The starting design is an 80-residue helical minibinder against a TerB family tellurite resistance protein from Runella sp. SP2.

Target sequence: MFNGCIEVRWGESLLALSFYNKTNMRMSPYIFSGLGSAAYALIKADGQERSLDSLSARYILLEQKPHGIQAINTFLLREHHNSTTEEAYHFAMDCFRKHRGKLTPEVKSKLLTVMEQIMEADNRISPREINFMEKFKDDLEKF

Starting design: MLTREELVAEVEETLKNSSEKAKQIAKTYIDMADGTDSKEEKIELYLELKKKLYDEIEDPKVMLKLADLITQLIVVVQSS

Folding the sequences together gives this model.
């Protein structure tokens, strides 16, 4: 199996393209840390500590490949420290800002989709959750 | 808050029906964390343990319980 990172004639272009696609399609573990903290902030901002909401968020985050465990790590750490919404949101935005070179339109779309899944996992969508998601989307667009 | 000893016992119980590979990974990383006095090294080892178990454990309910227990081990280290 050949997995070189250099460009060759016909086969070399395929290797360079393969390496390029692999690199561009991977989300950074630091972006997943941001996602986990943002998910915590969303749950916290709702103002209701519902067991179902937190559990659903954990399952959704766990399923995000390849670094779902990094999102879970951050989410659980926030829970155990009882971080405020503001602390968790600031951390998430700092992760995204510091790694903005990794925030392709595809990555931003994935982040929004995952956060929407978490919001929608509750049987109800509150005005606080809608306002949070609008702010989140606007802030993500600034990167 | 559970003690370190109680948390390790809960990790072992949670892994009782898991593969021998998963049990060995947990034993190895917990032993390594116990073998250093560095808080930073302990935390890194527990984070790596979660990553290794994430790759090994197929049942998401088991994996989430392990992730929570090991995060509590990290909190114990941070508080010591």

The binder sits on a largely helical patch of the target. From binder helix 3, K50 hydrogen-bonds to target N73 and Y54 to the backbone of target L62. Along binder helix 4, P60, M63 and L64 gather around target Y59 and L62, while D68, T71, Q72, V75 and Q78 face the stretch from target L76 to H81. All structures and binding changes here are computed, not measured.

## Design 1: Y54W/T71W/Q78Y

Binder Y54 touches target L62, G68 and I69, T71 touches target L76, L77 and H80, and Q78 hydrogen-bonds to target H81. Applied to the starting design, Y54W/T71W/Q78Y is predicted to strongly disfavor binding. No reliable pose emerges. Added bulk may crowd the interface, but no single mutation can be blamed.

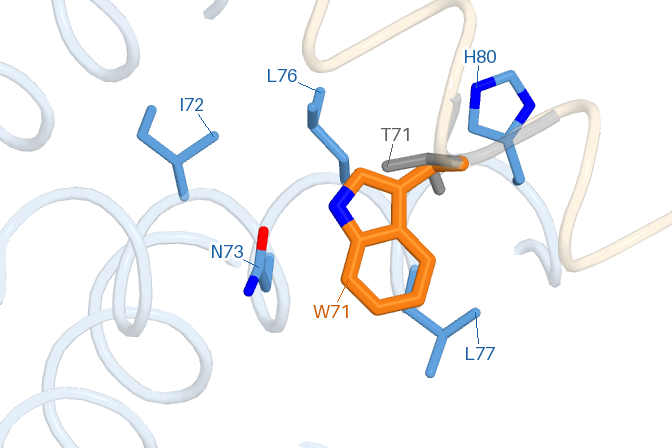
T71W overlaid on the earlier pose, with the old side chain gray, the new one orange and target I72, N73, L76, L77 and H80 blue. These views use one predicted model apiece and draw its polar contacts as dashes; the text counts only contacts that most of the models share.

## Design 2: T71I

Isoleucine replaces binder T71, which rests against target L76, L77 and H80. With T71I applied, predicted binding is greatly reduced. The binder cannot be placed with confidence. The starting contacts do not explain this, since isoleucine would ordinarily suit two leucines.

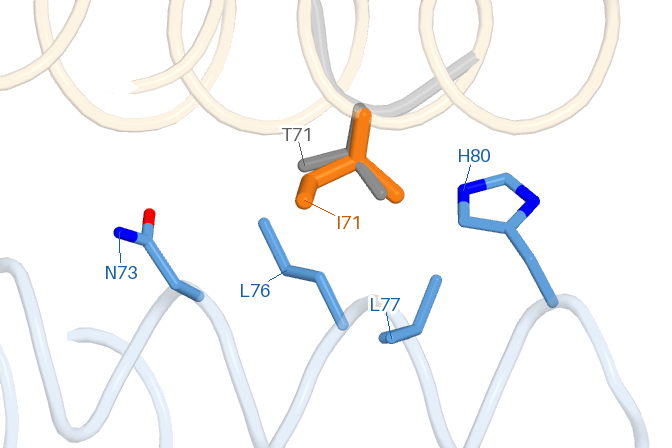
T71I overlaid on the earlier pose, beside target N73, L76, L77 and H80.

## Design 3: K51L/L64E/T71L

Binder K51 grazes target I69, L64 nestles among target R58, Y59, L62 and I72, and T71 meets target L76, L77 and H80. The variant is expected to bind far more weakly than the running best. Its placement is uncertain. Burying a charge at position 64 is one plausible cost.

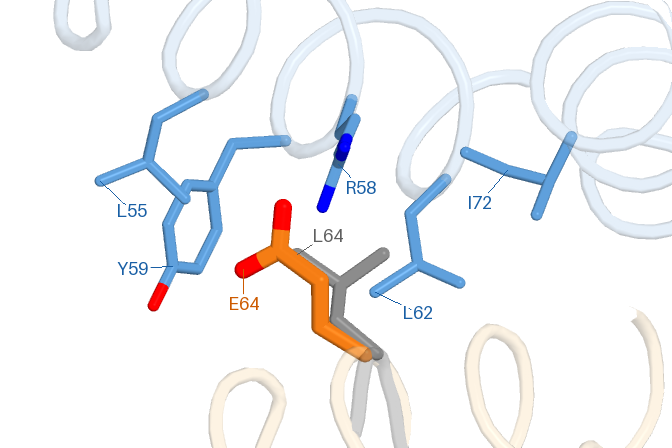
L64E overlaid on the earlier pose, beside target L55, R58, Y59, L62 and I72.

## Design 4: I74V

Binder I74, shortened here by one carbon, has no consistent target contact. Following I74V, the modelled complex is less stable. The valine only brushes target L77, so the contacts offer little explanation.

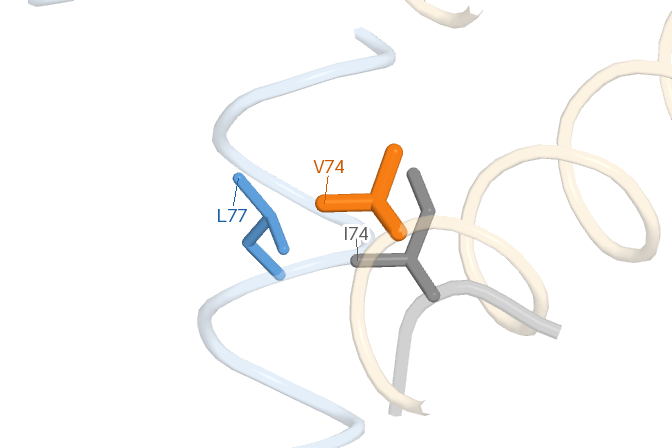
I74V beside target L77.

## Design 5: L64W

Tryptophan replaces binder L64 among target R58, Y59, L62 and I72. In the presence of L64W, predicted binding is sharply diminished. There is no dependable pose, perhaps because the double ring is too large for a space that fits leucine.

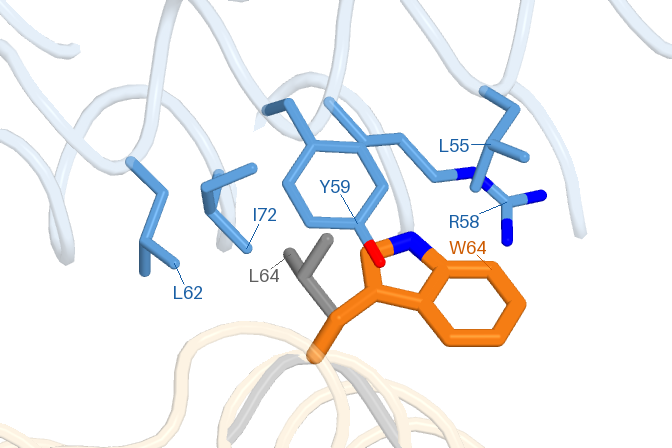
L64W overlaid on the earlier pose, beside target L55, R58, Y59, L62 and I72.

## Design 6: D68Q

Binder D68 hydrogen-bonds to target H80. Applied to the running best, D68Q disfavors binding in the model. The glutamine instead bonds to target R58 and leans on target L76. Binder L64 loses target L62 and I72, and binder T71 loses target H80, suggesting that the new bond comes at the expense of nearby packing.

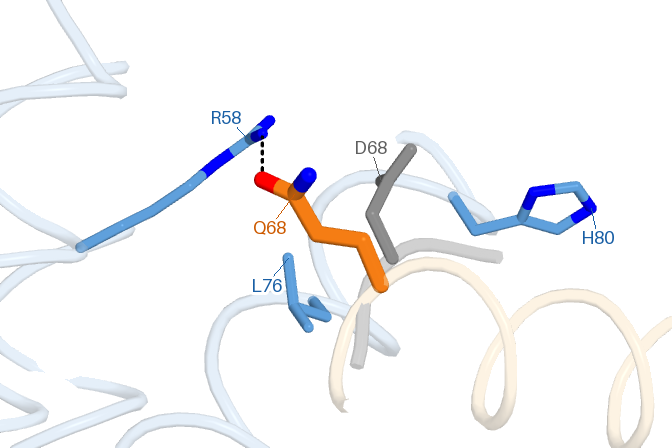
D68Q with target R58, L76 and H80.

## Design 7: K50Q/Y54F/Q78F

Binder K50, Y54 and Q78 hydrogen-bond to target N73, the L62 backbone and H81, respectively. With K50Q/Y54F/Q78F applied, computed binding is much reduced. No trustworthy pose is found. Phenylalanine side chains cannot make the latter two bonds, which may contribute.

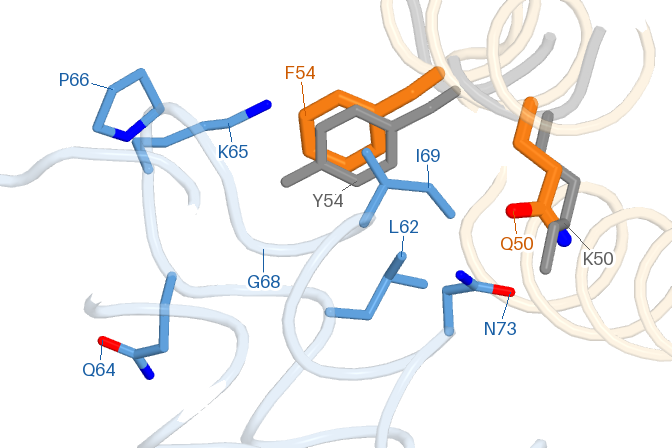
Y54F and K50Q with target L62, G68, I69, N73 and their neighbors.

## Design 8: L64F/Q72T/Q78Y

Binder L64 contacts target R58, Y59, L62 and I72, Q72 lies against target H80, and Q78 bonds to target H81. The variant is predicted to bind much more weakly than the running best. The complex is poorly defined. A rigid ring may fit badly at position 64, though the other mutations could matter as much.

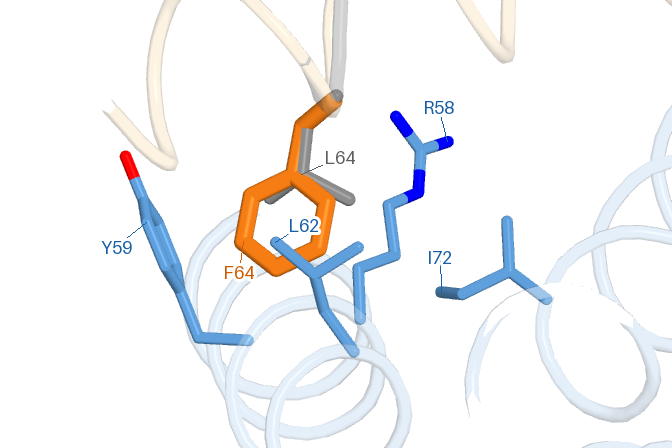
L64F overlaid on the earlier pose, beside target R58, Y59, L62 and I72.

## Design 9: L47Q/K50T/D68Q

Binder L47 skims target N73, K50 touches target I69 and bonds to target N73, and D68 bonds to target H80. Following L47Q/K50T/D68Q, the complex is predicted to be less stable. Binder Q47 makes no lasting contact, and T50 keeps only target I69. Binder Q68 again turns to target R58 and L76, while L64 loses target L62. The resemblance to design 6 suggests that D68Q contributes.

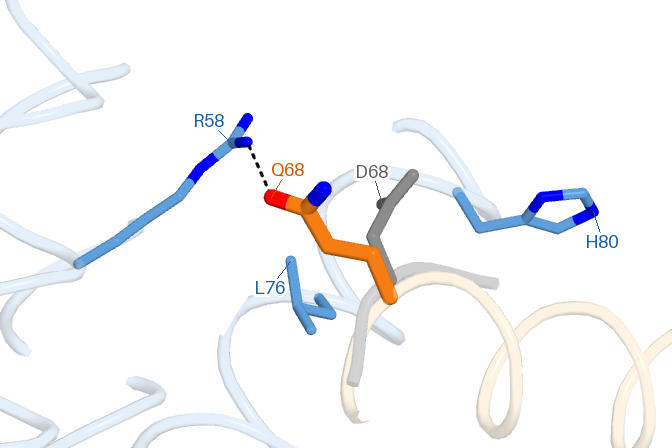
D68Q in the triple mutant, with target R58, L76 and H80.

## Design 10: Q78L

Binder Q78 hydrogen-bonds to target H81 at one end of the interface. In the presence of Q78L, modelled binding appears diminished. The leucine only grazes target L17 and H81, probably too little to repay the lost bond.

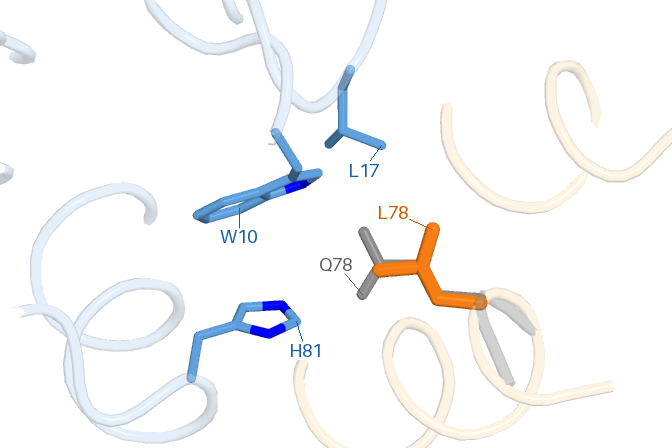
Q78L with target W10, L17 and H81, the old binder overlaid on the new pose.

## Design 11: L64N

Asparagine takes the place of binder L64 against target R58, Y59, L62 and I72. Applied to the running best, L64N is expected to strongly disfavor binding. The binder finds no clear position. Asparagine is close to leucine in size but polar, so this site likely needs hydrophobic character as well as fit.

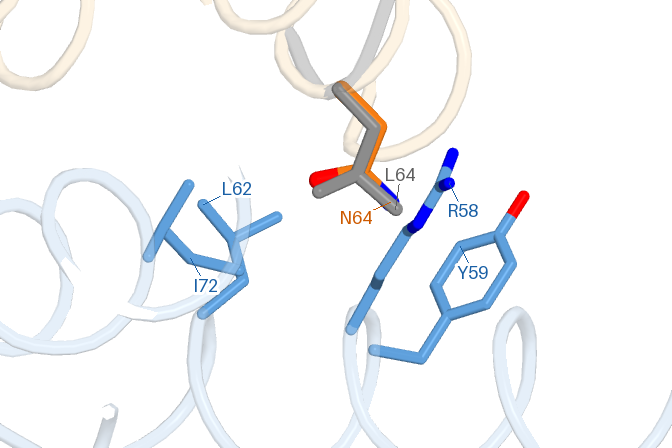
L64N overlaid on the earlier pose, beside target R58, Y59, L62 and I72.

## Design 12: K50R/K51H/L64Y

Binder K50 engages target I69 and N73, K51 brushes target I69, and L64 occupies the patch around target L62. With K50R/K51H/L64Y applied, predicted binding falls steeply, and the starting design remains the running best. The pose is unreliable. The result fits a preference for leucine at position 64 without isolating it.

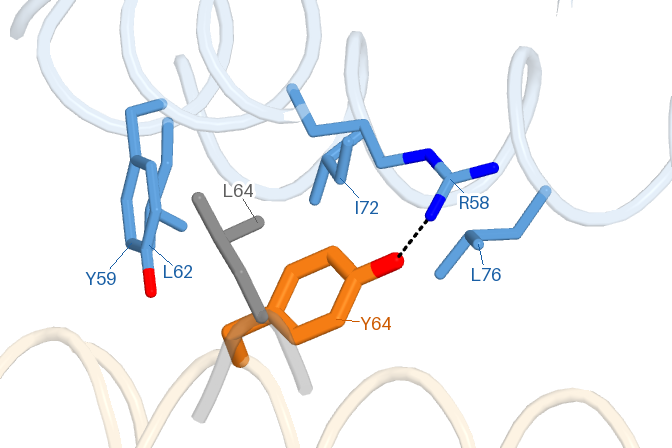
L64Y with target R58, Y59, L62, I72 and L76.

## Design 13: K50T

Binder K50 lies on target I69 and hydrogen-bonds to target N73. The K50T variant is predicted to bind far more strongly and becomes the running best. Threonine keeps both contacts and also packs against target N73. Binder I74 gains target L77, while binder T71 loses target H80. A short, uncharged side chain may let the helices sit more snugly. In design 9, the accompanying mutations apparently masked this benefit.

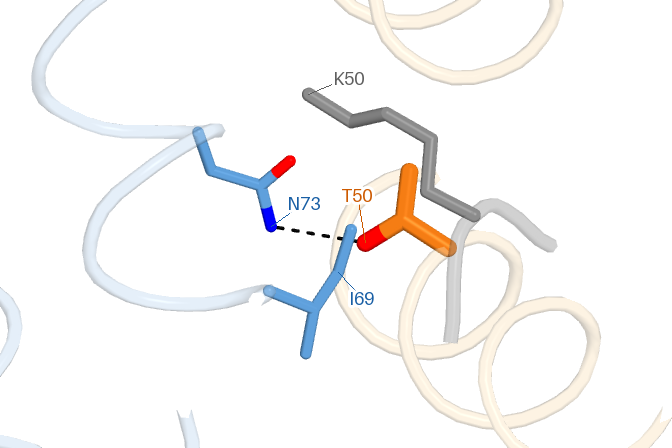
K50T with target I69 and N73.

## Design 14: K65R/T71I/I74V

On the K50T background, binder K65 has no regular target contact, T71 touches target L76 and L77, and I74 touches target L77. Following K65R/T71I/I74V, the modelled complex is more stable, and all three mutations carry forward. Binder I71 adds packing against target N73, V74 only skims target L77, and R65 still has no consistent partner.

The extra packing may help, but the credit cannot be assigned. T71I and I74V each hurt the starting design, so their effects seem to depend on the surrounding sequence, possibly on binder T50.

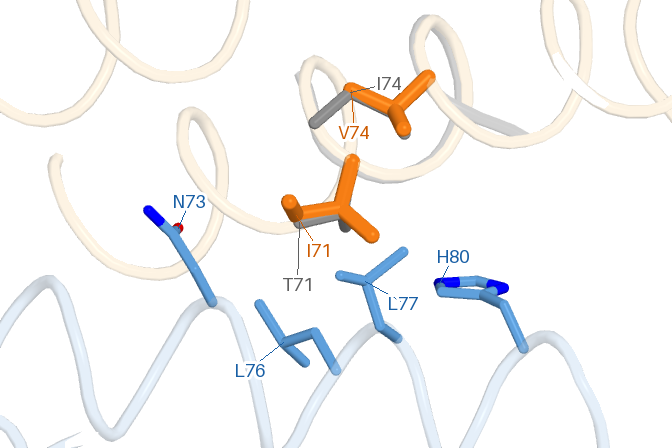
T71I and I74V with target N73, L76, L77 and H80.

## Design 15: T50Q/I71T/V74I

Binder T50 holds target I69 and N73, I71 covers target N73, L76 and L77, and V74 grazes target L77. In the presence of T50Q/I71T/V74I, predicted binding is diminished. Binder Q50 keeps the threonine's contacts, T71 trades packing on target N73 for a hydrogen bond, and I74 brushes target N73 and L77. Binder L47 also loses its packing against target N73. Close fit around that asparagine may matter more than another bond to it.

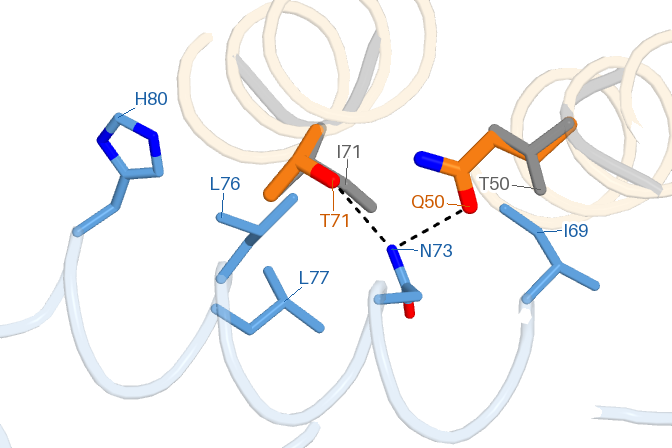
I71T and T50Q with target I69, N73, L76, L77 and H80, the old binder overlaid on the new pose.

## Design 16: I71Q

Binder I71 sits against target N73, L76 and L77. Applied to the running best, I71Q heavily disfavors computed binding. The glutamine bonds to target N73 and still touches target L76, but loses target L77. Packing also disappears between binder T50 and target N73, and between binder V75 and target H81. A long polar side chain probably suits the leucine pair poorly.

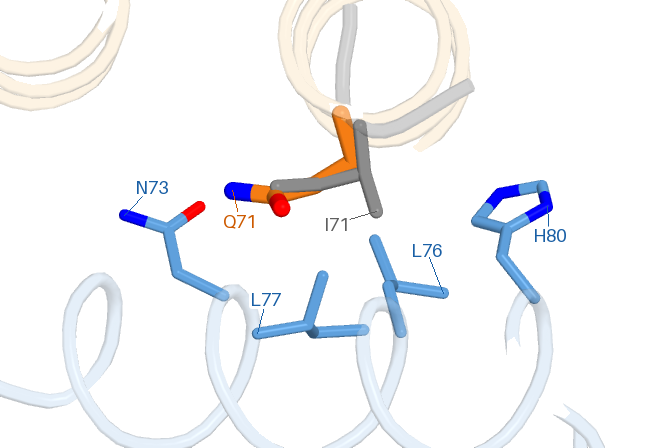
I71Q with target N73, L76, L77 and H80.

## Design 17: K61Y

Binder K61 makes glancing contact with target Y59. With K61Y applied, predicted binding is roughly maintained, and the mutation is not kept. The tyrosine's contact is just as faint, suggesting a peripheral position.

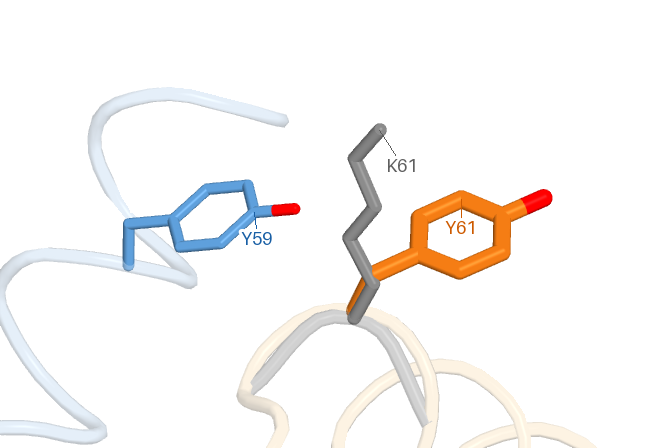
K61Y beside target Y59.

## What the predictions favor

The overall best is design 14, which carries K50T/K65R/T71I/I74V. Its interface is modelled with confidence, and it is predicted to bind far better than the start.

Final sequence: MLTREELVAEVEETLKNSSEKAKQIAKTYIDMADGTDSKEEKIELYLELTKKLYDEIEDPKVMLRLADLIIQLVVVVQSS

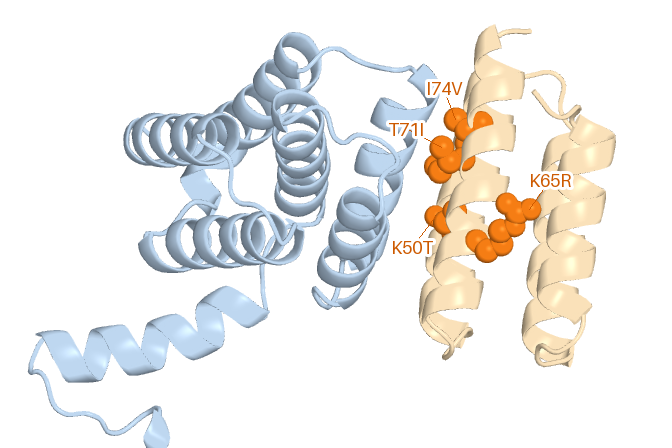
The final complex, with the target pale blue, the binder pale orange and the side chains changed by K50T/K65R/T71I/I74V as orange spheres.

The predictions favor compact side chains at the center of the interface. Threonine at binder position 50, packing against target I69 and N73 and bonding to the latter, is the clearest gain. Position 64 favors leucine against target R58, Y59, L62 and I72, and every design with an aromatic, polar or charged replacement fares far worse. At position 71, isoleucine suits target N73, L76 and L77 alongside the other final mutations, though not alone in the starting design.

Around that center, the predictions favor keeping the hydrogen bonds from binder D68 and Q78 to target H80 and H81. Binder Y54 supplies both packing and a bond to the target L62 backbone, although it is never mutated alone. The changes to avoid are added bulk or polarity at position 64, glutamine at 71, leucine at 78, and new hydrogen bonds that cost existing packing.